The starting design was a 121-residue nanobody directed at an ArsR/SmtB family transcription factor from Eubacteriales, whose sequence here may be a single domain. All structures and changes in binding came from computation, not from measurement.

Target: MRLEPCGFIICKKERKGAGHYFGRALSINHQMNHQKEHHCPCDPKFVPAMADFFRVLGDPTRIRLIAILHEQETCVTELAERLRMTQSAVSHQLNILKAHKIVAQRRVGRQIFYSLPEQNIWPIIETGLSHLAEK

Starting nanobody: QVQLQESGGGLVQAGGSLRLSCAASGRTLSRFLNGWFRQAPGKEREFVAAIGVSSGSTNYADSVKGRFTISRDNAKNTVYLQMNSLKPEDTAVYYCAALALDDDGDFAYYWGQGTQVTVSS

Predicted complex (target, then binder):
């Protein structure tokens, strides 16, 4: 419990299911009576997760949003004006970014502001810009 | 709007050194990329060096690696290009550049006026 004993974990699937995850560790582990050795079956698969992360970044509108938010915290209305998009379309893109924890949201009364978190993915974008700027 | 002013150009003998400066006025230097380009007579403008504002990572054209160093002083809103072991083929007008967002949320280069560097044999 204090450490992460793999043979005893209930993995969450980011849903409201009661402890449902790839729960093979839950049901298989009753046969192993000594130390479970090394890893949790619930650990994420990083290559697919990285591919999904880059797929989210591989969109011109989302890159523009990230760049604007890197300059300053900005509300949906202003983002929509600057990108010449509807507020609905901008909100949809921001929800995608928020779901991947790329942007942060802050409510002020009726307005919703977006920003990049303190630790954010901007260095990845900057590396891409640097590579392209060499040409 | 970013406005950029280069200084430090001039005439120098081969093997010599110069330090170029690029000062931003009005607005601060970009939070994206700062860099140097150069253009020799009759040639296209070419990349020389860039520095990432967030990472501090530097990048150089192959022709200047090991001889030129880009650096940035955030407090002074100034980017520098230290040019050592200069060669006649380094003769060009050197332009400071800042990569910044335009009104459409795209990246665009903003350019200084340029400073002449002439390297004599």
């Amino acid at each position: 419990m204090r450490l992460e004993p793999c043979g005893f974990i209930i993995c969450k699937k980011e849903r409201k299911g009661a402890g449902h995850y790839f729960g093979r560790a839950l049901s298989i582990n009753h046969q192993m009576n000594h130390q479970k050795e090394h890893h949790c079956p619930c650990d994420p698969k990083f290559v697919p997760a990285m591919a999904d992360f880059f797929r989210v970044l591989g969109d011109p509108t989302r890159i523009r949003l990230i760049a604007i938010l890197h300059e300053q915290e900005t509300c949906v209305t202003e983002l929509a004006e600057r990108l010449r998009m509807t507020q609905s379309a901008v909100s949809h893109q921001l929800n995608i970014l928020k779901a991947h924890k790329i942007v942060a949201q802050r409510r002020v009364g009726r307005q919703i502001f977006y920003s990049l978190p303190e630790q954010n993915i901007w260095p990845i974008i900057e590396t891409g810009l640097s590579h392209l700027a060499e040409k | 709007q970013v406005q950029l002013q280069e200084s430090g150009g001039g005439l120098v003998q081969a093997g010599g050194s110069l330090r170029l400066s690029c000062a931003a006025s009005g607005r601060t230097l970009s939070r994206f990329l700062n860099g140097w380009f150069r253009q020799a007579p009759g040639k296209e403008r070419e990349f020389v060096a860039a520095i990432g504002v967030s990472s501090g990572s530097t990048n150089y054209a192959d022709s200047v690696k090991g001889r030129f160093t880009i650096s940035r002083d955030n407090a002074k809103n100034t980017v520098y290009l230290q040019m050592n072991s200069l060669k006649p083929e380094d003769t060009a007008v050197y332009y400071c550049a800042a990569l910044a967002l335009d009104d459409d949320g795209d990246f665009a280069y903003y350019w200084g006026q340029g400073t002449q560097v002439t390297v004599s044999s």

Residues are numbered sequentially along each chain, without an antibody numbering scheme. The nanobody sat on a mostly helical surface. In CDR1, Phe32 lay against the target's His70, Glu71 and Trp122, and Leu33 against its Leu129 and Ser130. CDR2 hydrogen-bonded to the target's Glu126 and Glu134. CDR3 brought Leu99, Leu101 and Phe107 onto a patch including the target's Ala67, Ile68 and Leu129, while its aspartates reached the target's Arg64, Arg82 and Arg84.

## Design 1: Asp103 to Gly

The first replacement was Asp103 to Gly in CDR3, where the aspartate only grazed the target's Arg82. Predicted binding was essentially unchanged. Glycine grazed the same arginine, suggesting that the carboxylate had contributed little, and Asp103 stayed.

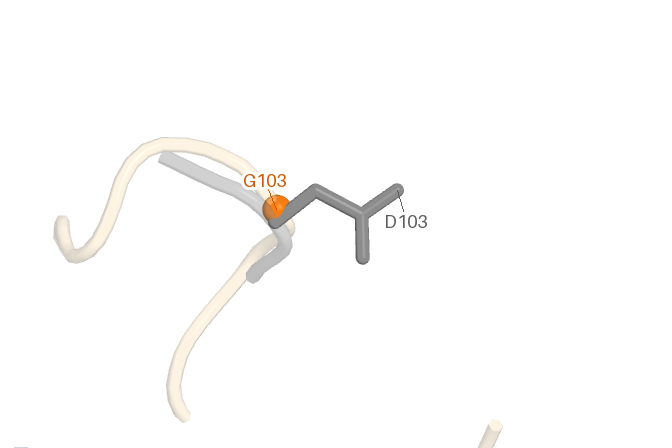
Asp103 to Gly, with the old side chain gray and the new orange; target residues, blue in these close-ups, are too distant to appear here. Throughout, dashed lines are the polar contacts of just the one model drawn; the discussion ignores those that don't recur across predictions.

## Design 2: Phe107 to Asp

Phe107 in CDR3, which rested on the target's Ala67, Trp122 and Leu129, became Asp. This design scored below the starting one and had no reliable pose. A small, charged side chain probably left that hydrophobic patch uncovered and was costly to strip of water.

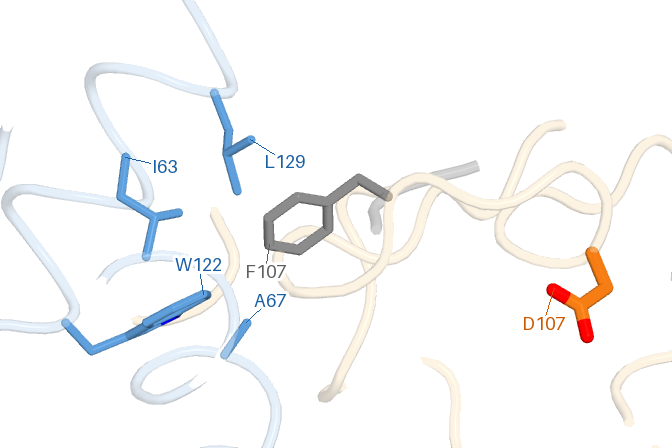
Phe107 to Asp, laid onto the earlier pose, with the target's Ile63, Ala67, Trp122 and Leu129.

## Design 3: Leu33 to Ile and Asp104 to Trp

Two replacements came together: Leu33 to Ile in CDR1 and Asp104 to Trp in CDR3. The leucine had touched the target's Leu129 and Ser130, and the aspartate had formed a salt bridge with its Arg84. The modelled interface improved, making this the best design so far.

Ile33 kept the leucine's partners, and Trp104 lay against Arg84, plausibly because a broad aromatic ring suits arginine's flat, charged group. Elsewhere, the binder's Arg31 gained a hydrogen bond to the target's His70 backbone, and its Tyr109 settled on the target's Ala133. The binder's Val53 lost its bond to the target's Glu126, and Phe107 drew away from the target's Trp122. Neither replacement was tested alone, so the credit could not be divided.

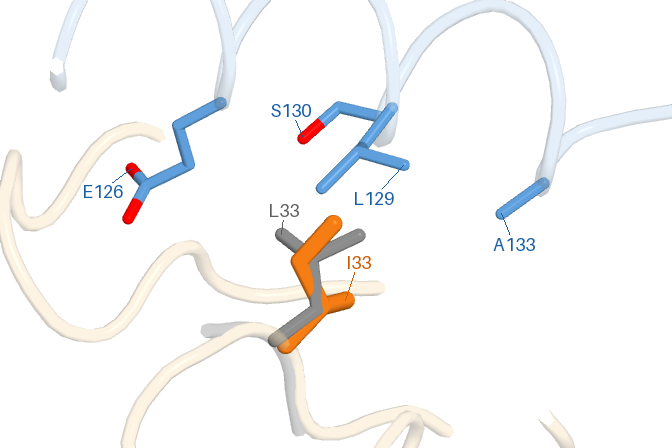
Leu33 to Ile, with the target's Glu126, Leu129, Ser130 and Ala133.

## Design 4: Ser55 to Asp and Tyr109 to His

This design combined Ser55 to Asp in CDR2 with Tyr109 to His in CDR3. The serine had hydrogen-bonded to the target's Glu126 through both backbone and side chain, while the tyrosine had touched the target's Ala133 and bonded to its backbone.

The result was a far poorer predicted binder than design 3, with no dependable placement. Aspartate may have repelled Glu126, and histidine may have been too short to reach Ala133. Either or both could have been responsible.

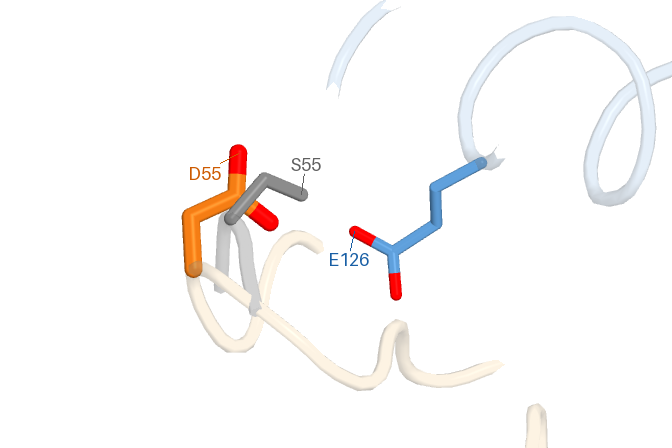
Ser55 to Asp, with the target's Glu126.

## Design 5: Val53 to Thr and Leu101 to Arg

Val53 in CDR2, at the fringe of the target's Glu126, became Thr. Leu101 in CDR3, nestled against the target's Ala67, Ile68 and Glu71, became Arg. The pair scored far below the best design so far, and the pose was uncertain. A long, charged side chain on a partly nonpolar patch near the target's Arg64 and Arg82 seemed the likelier cause, although it was not isolated.

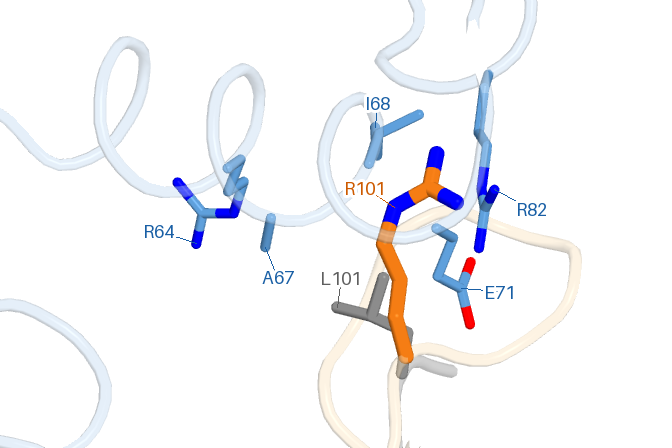
Leu101 to Arg, laid onto the earlier pose, with the target's Arg64, Ala67, Ile68, Glu71 and Arg82.

## Design 6: Asp102 to Tyr

Asp102 in CDR3 hydrogen-bonded to the target's Arg82 through its own backbone. With Asp102 to Tyr, the design scored about level with the best so far and was not kept. Tyrosine only brushed Arg82, while the binder's Gly105 gained a backbone bond to the target's Arg64, perhaps offsetting the loss.

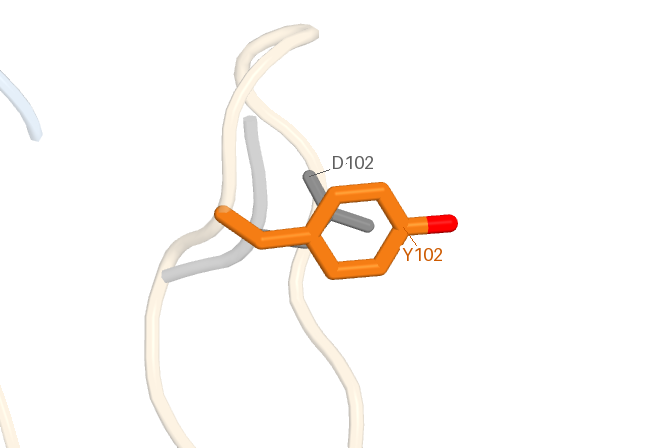
Asp102 to Tyr, with no target residue near enough to be drawn.

## Design 7: Asp102 to Arg

Asp102 to Arg reversed the charge of the same residue, whose backbone had held the target's Arg82. Predicted binding hardly moved, and the aspartate remained. Arg102 found no lasting partner, but the backbone of the binder's Trp104 bonded to the target's Arg64 and Arg82, and Val53 regained its bond to the target's Glu126. Tolerance of acidic, aromatic and basic residues suggested that this side chain mattered little.

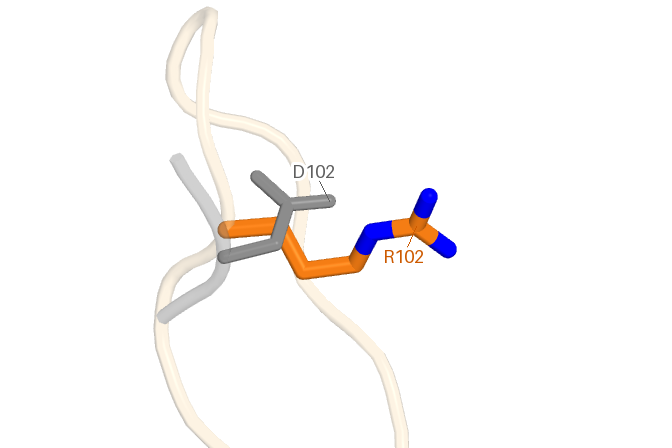
Asp102 to Arg, with no target residue in drawing range.

## Design 8: Phe107 to Tyr

Phe107 to Tyr added a hydroxyl to the CDR3 ring, which now rested on the target's Ala67 and Leu129. The modelled interface deteriorated sharply, and no convincing pose emerged. So large an effect from so small an addition suggested a snug, nonpolar site with neither room nor a partner for the hydroxyl.

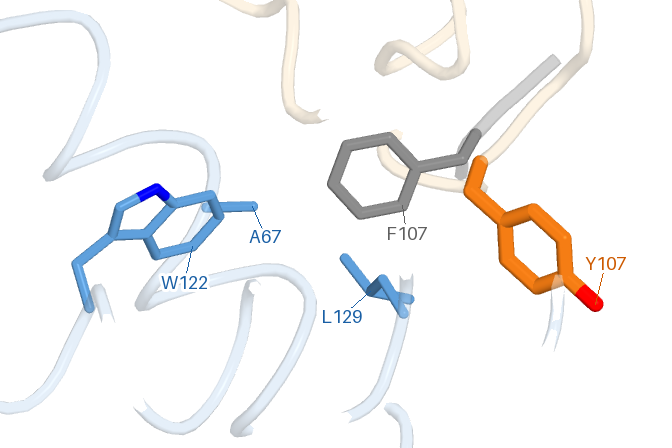
Phe107 to Tyr, with the target's Ala67, Trp122 and Leu129.

## Design 9: Phe107 to Leu

Phe107 to Leu put an aliphatic side chain in place of the ring covering the target's Ala67 and Leu129. It gave a poorer predicted binder whose position was unresolved. Hydrophobicity alone apparently did not suffice. Taken with Asp and Tyr, this pointed to a site matched to phenylalanine's size, flatness and lack of polarity.

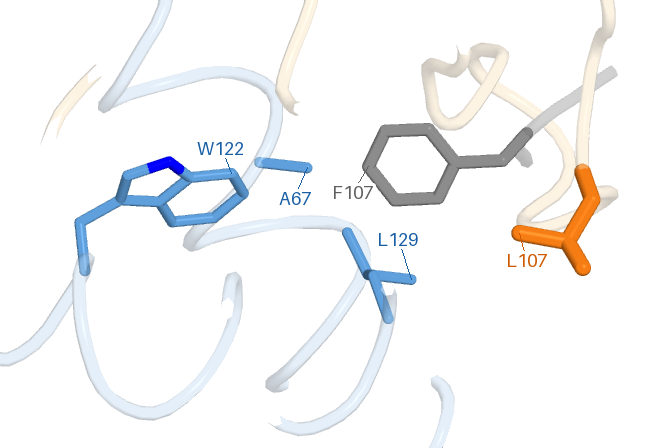
Phe107 to Leu, beside the target's Ala67, Trp122 and Leu129.

## Design 10: Ile33 to Asp

Ile33 in CDR1, lying against the target's Leu129 and Ser130, was replaced by Asp. This scored far below the best design so far, without a trustworthy pose. The carboxylate would have faced a leucine and sat near the target's acidic Glu126, both probably unfavorable.

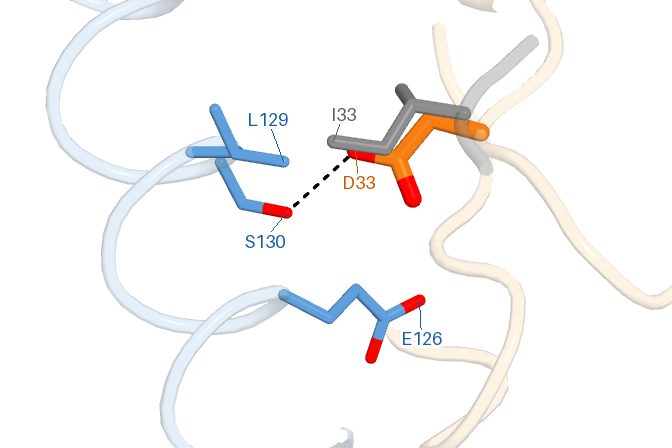
Ile33 to Asp, with the target's Glu126, Leu129 and Ser130.

## Design 11: Ile33 to Thr

Ile33 to Thr placed a smaller, polar residue where isoleucine met the target's Leu129 and Ser130. The modelled interface deteriorated, and the placement became doubtful. Threonine shares isoleucine's branching, so the likely cost was the loss of nonpolar bulk against Leu129.

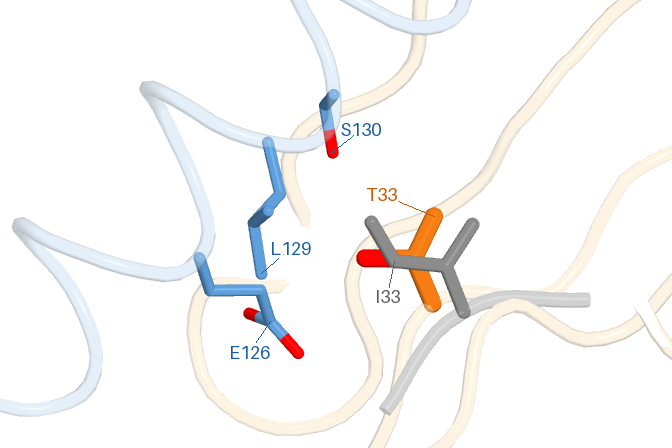
Ile33 to Thr, beside the target's Glu126, Leu129 and Ser130.

## Design 12: Ser54 to Gly

Ser54 in CDR2, whose backbone hydrogen-bonded to the target's Glu126, became Gly. The design was a poorer predicted binder and lacked a settled pose. Glycine can make the same backbone bond, so the contacts did not explain the result. Added flexibility may have loosened the loop.

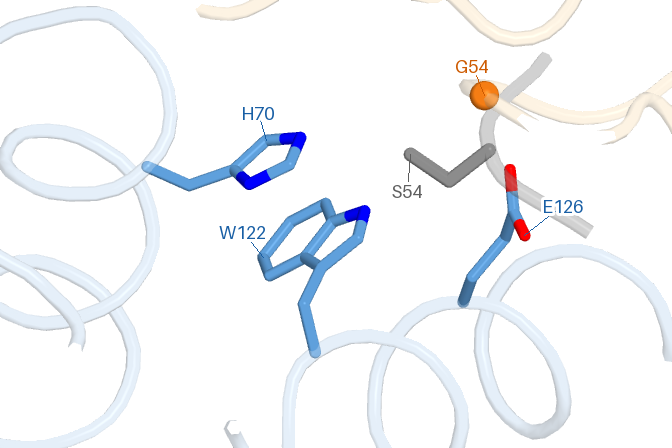
Ser54 to Gly, with the target's His70, Trp122 and Glu126.

## Design 13: Ser55 to Thr

Ser55 to Thr added a methyl group to the CDR2 residue that held the target's Glu126 by backbone and side chain. It scored above design 3 and became the best design so far.

Threonine preserved those hydrogen bonds and also fitted against the target's Pro123 and Glu126. The binder's Val53 recovered its backbone bond to Glu126, although Arg31 lost its bond to the target's His70 backbone. The methyl probably supplied extra packing while leaving the hydroxyl free to serve the glutamate.

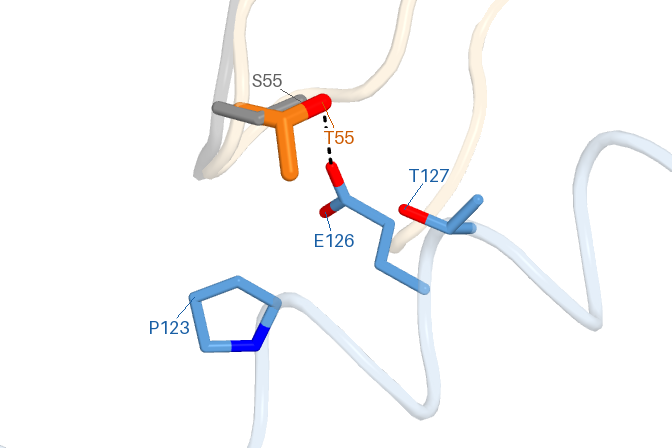
Ser55 to Thr, with the target's Pro123, Glu126 and Thr127.

## Design 14: Gly105 to Gln

Gly105 in CDR3 made only glancing contact with the target's Arg64, Ile68, Arg82 and Leu83. Gly105 to Gln produced a better predicted binder, which took over as the best design so far.

Glutamine packed against all those residues, bonding to Arg82 through its side chain and to Arg64 through its backbone. The binder's Trp104 also gained a backbone bond to Arg64, while Asp102 lost its bond to Arg82. Glutamine appeared to fill a vacant space, with its carbon chain suiting the nonpolar residues and its amide suiting the arginine.

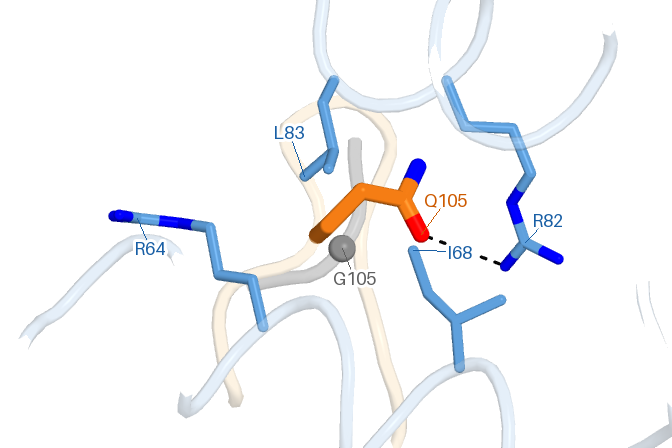
Gly105 to Gln, with the target's Arg64, Ile68, Arg82 and Leu83.

## Design 15: Ile33 to Arg

Ile33 to Arg brought a positive charge to the CDR1 position touching the target's Leu129 and Ser130. The design scored far below design 14 and could not be placed reliably. The target's nearby Glu126 and Glu134 apparently offered no rescue. With Asp and Thr, this suggested a need for a medium-sized hydrophobic residue.

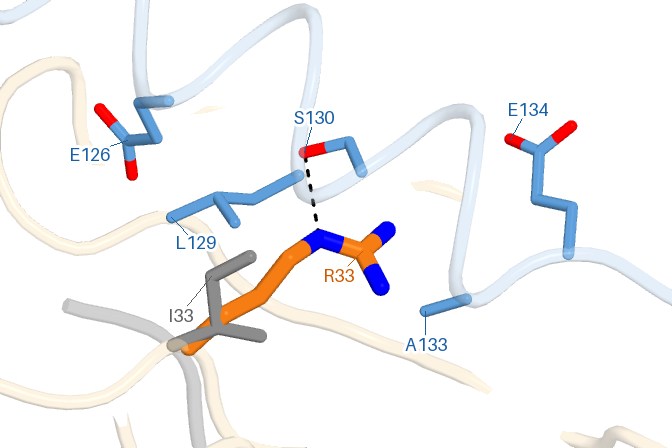
Ile33 to Arg, with the target's Glu126, Leu129, Ser130, Ala133 and Glu134.

## Design 16: Ala50 to Gln

Ala50 in CDR2 had no consistent contact with the target. With Ala50 to Gln the modelled interface improved, and this became the best design so far. Glutamine hydrogen-bonded to the backbone of the target's Ser130 and lay against its Glu134, probably by spanning a gap that alanine could not. The gain came even though the binder's Asn59 lost its hydrogen bond to Glu134 and Phe107 lost an intermittent contact with the target's Trp122.

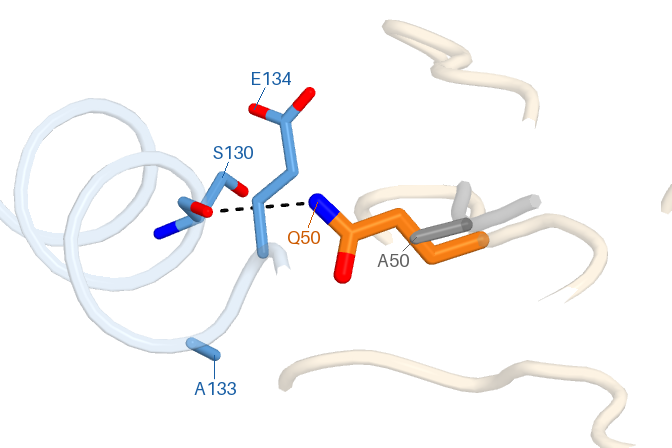
Ala50 to Gln, with the target's Ser130, Ala133 and Glu134.

## Design 17: Gln105 to Gly

Gln105 to Gly removed the CDR3 side chain that sat among the target's Arg64, Ile68, Arg82 and Leu83. The design scored below design 16, so glutamine was retained. Glycine merely skimmed Arg64, Ile68 and Leu83, and the binder's Trp104 lost its backbone bond to Arg64. This supported the idea that glutamine both filled the space and steadied the loop.

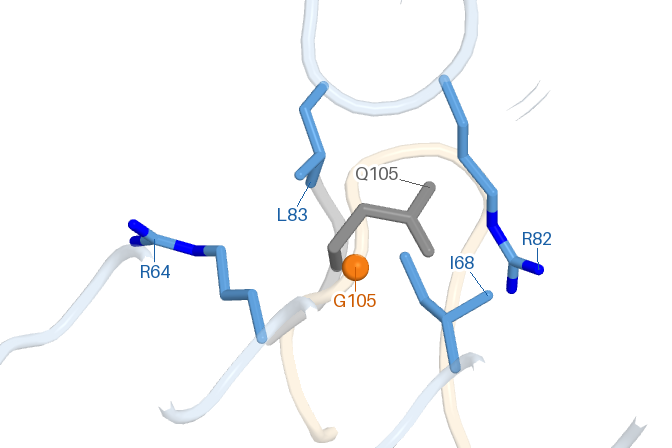
Gln105 to Gly, beside the target's Arg64, Ile68, Arg82 and Leu83.

## The resulting design

Design 16 was the best overall, carrying Leu33 to Ile, Ala50 to Gln, Ser55 to Thr, Asp104 to Trp and Gly105 to Gln. It was a far better predicted binder than the starting nanobody, though its interface was modelled with only moderate confidence.

Final nanobody: QVQLQESGGGLVQAGGSLRLSCAASGRTLSRFINGWFRQAPGKEREFVAQIGVSTGSTNYADSVKGRFTISRDNAKNTVYLQMNSLKPEDTAVYYCAALALDDWQDFAYYWGQGTQVTVSS

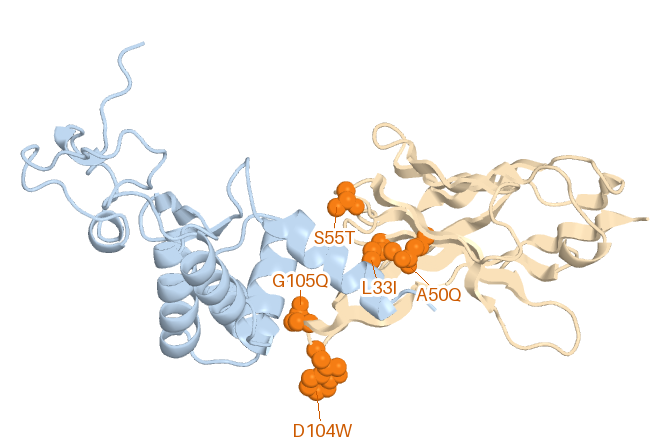
The final complex, with the target pale blue, the binder pale orange and the side chains that differ from the start as orange spheres.

## What the target wants

The predictions favored hydrophobic cover for the target's Ala67 and Leu129, with Phe at binder position 107 and Ile or Leu at 33. Leu99, Leu101 and Phe32 extended that cover, although none was tested alone. At the target's Glu126, they favored backbone hydrogen bonds from binder positions 53 to 55, with Ser rather than Gly at 54 and Thr at 55.

The modelled interface also benefited from Gln at 105, among the target's Arg64, Ile68, Arg82 and Leu83, and Gln at 50, reaching its Ser130 and Glu134. Trp104 against the target's Arg84 was favored only alongside Ile33. The binder's Asp106 retained an untested salt bridge to the target's Arg64, while positions 102 and 103 tolerated the replacements tried.

The predictions argued against charged or small polar residues at 33, Asp, Tyr or Leu at 107, and Gly at 105. Asp at 55 and Arg at 101 also looked risky, though each was seen only with a second replacement.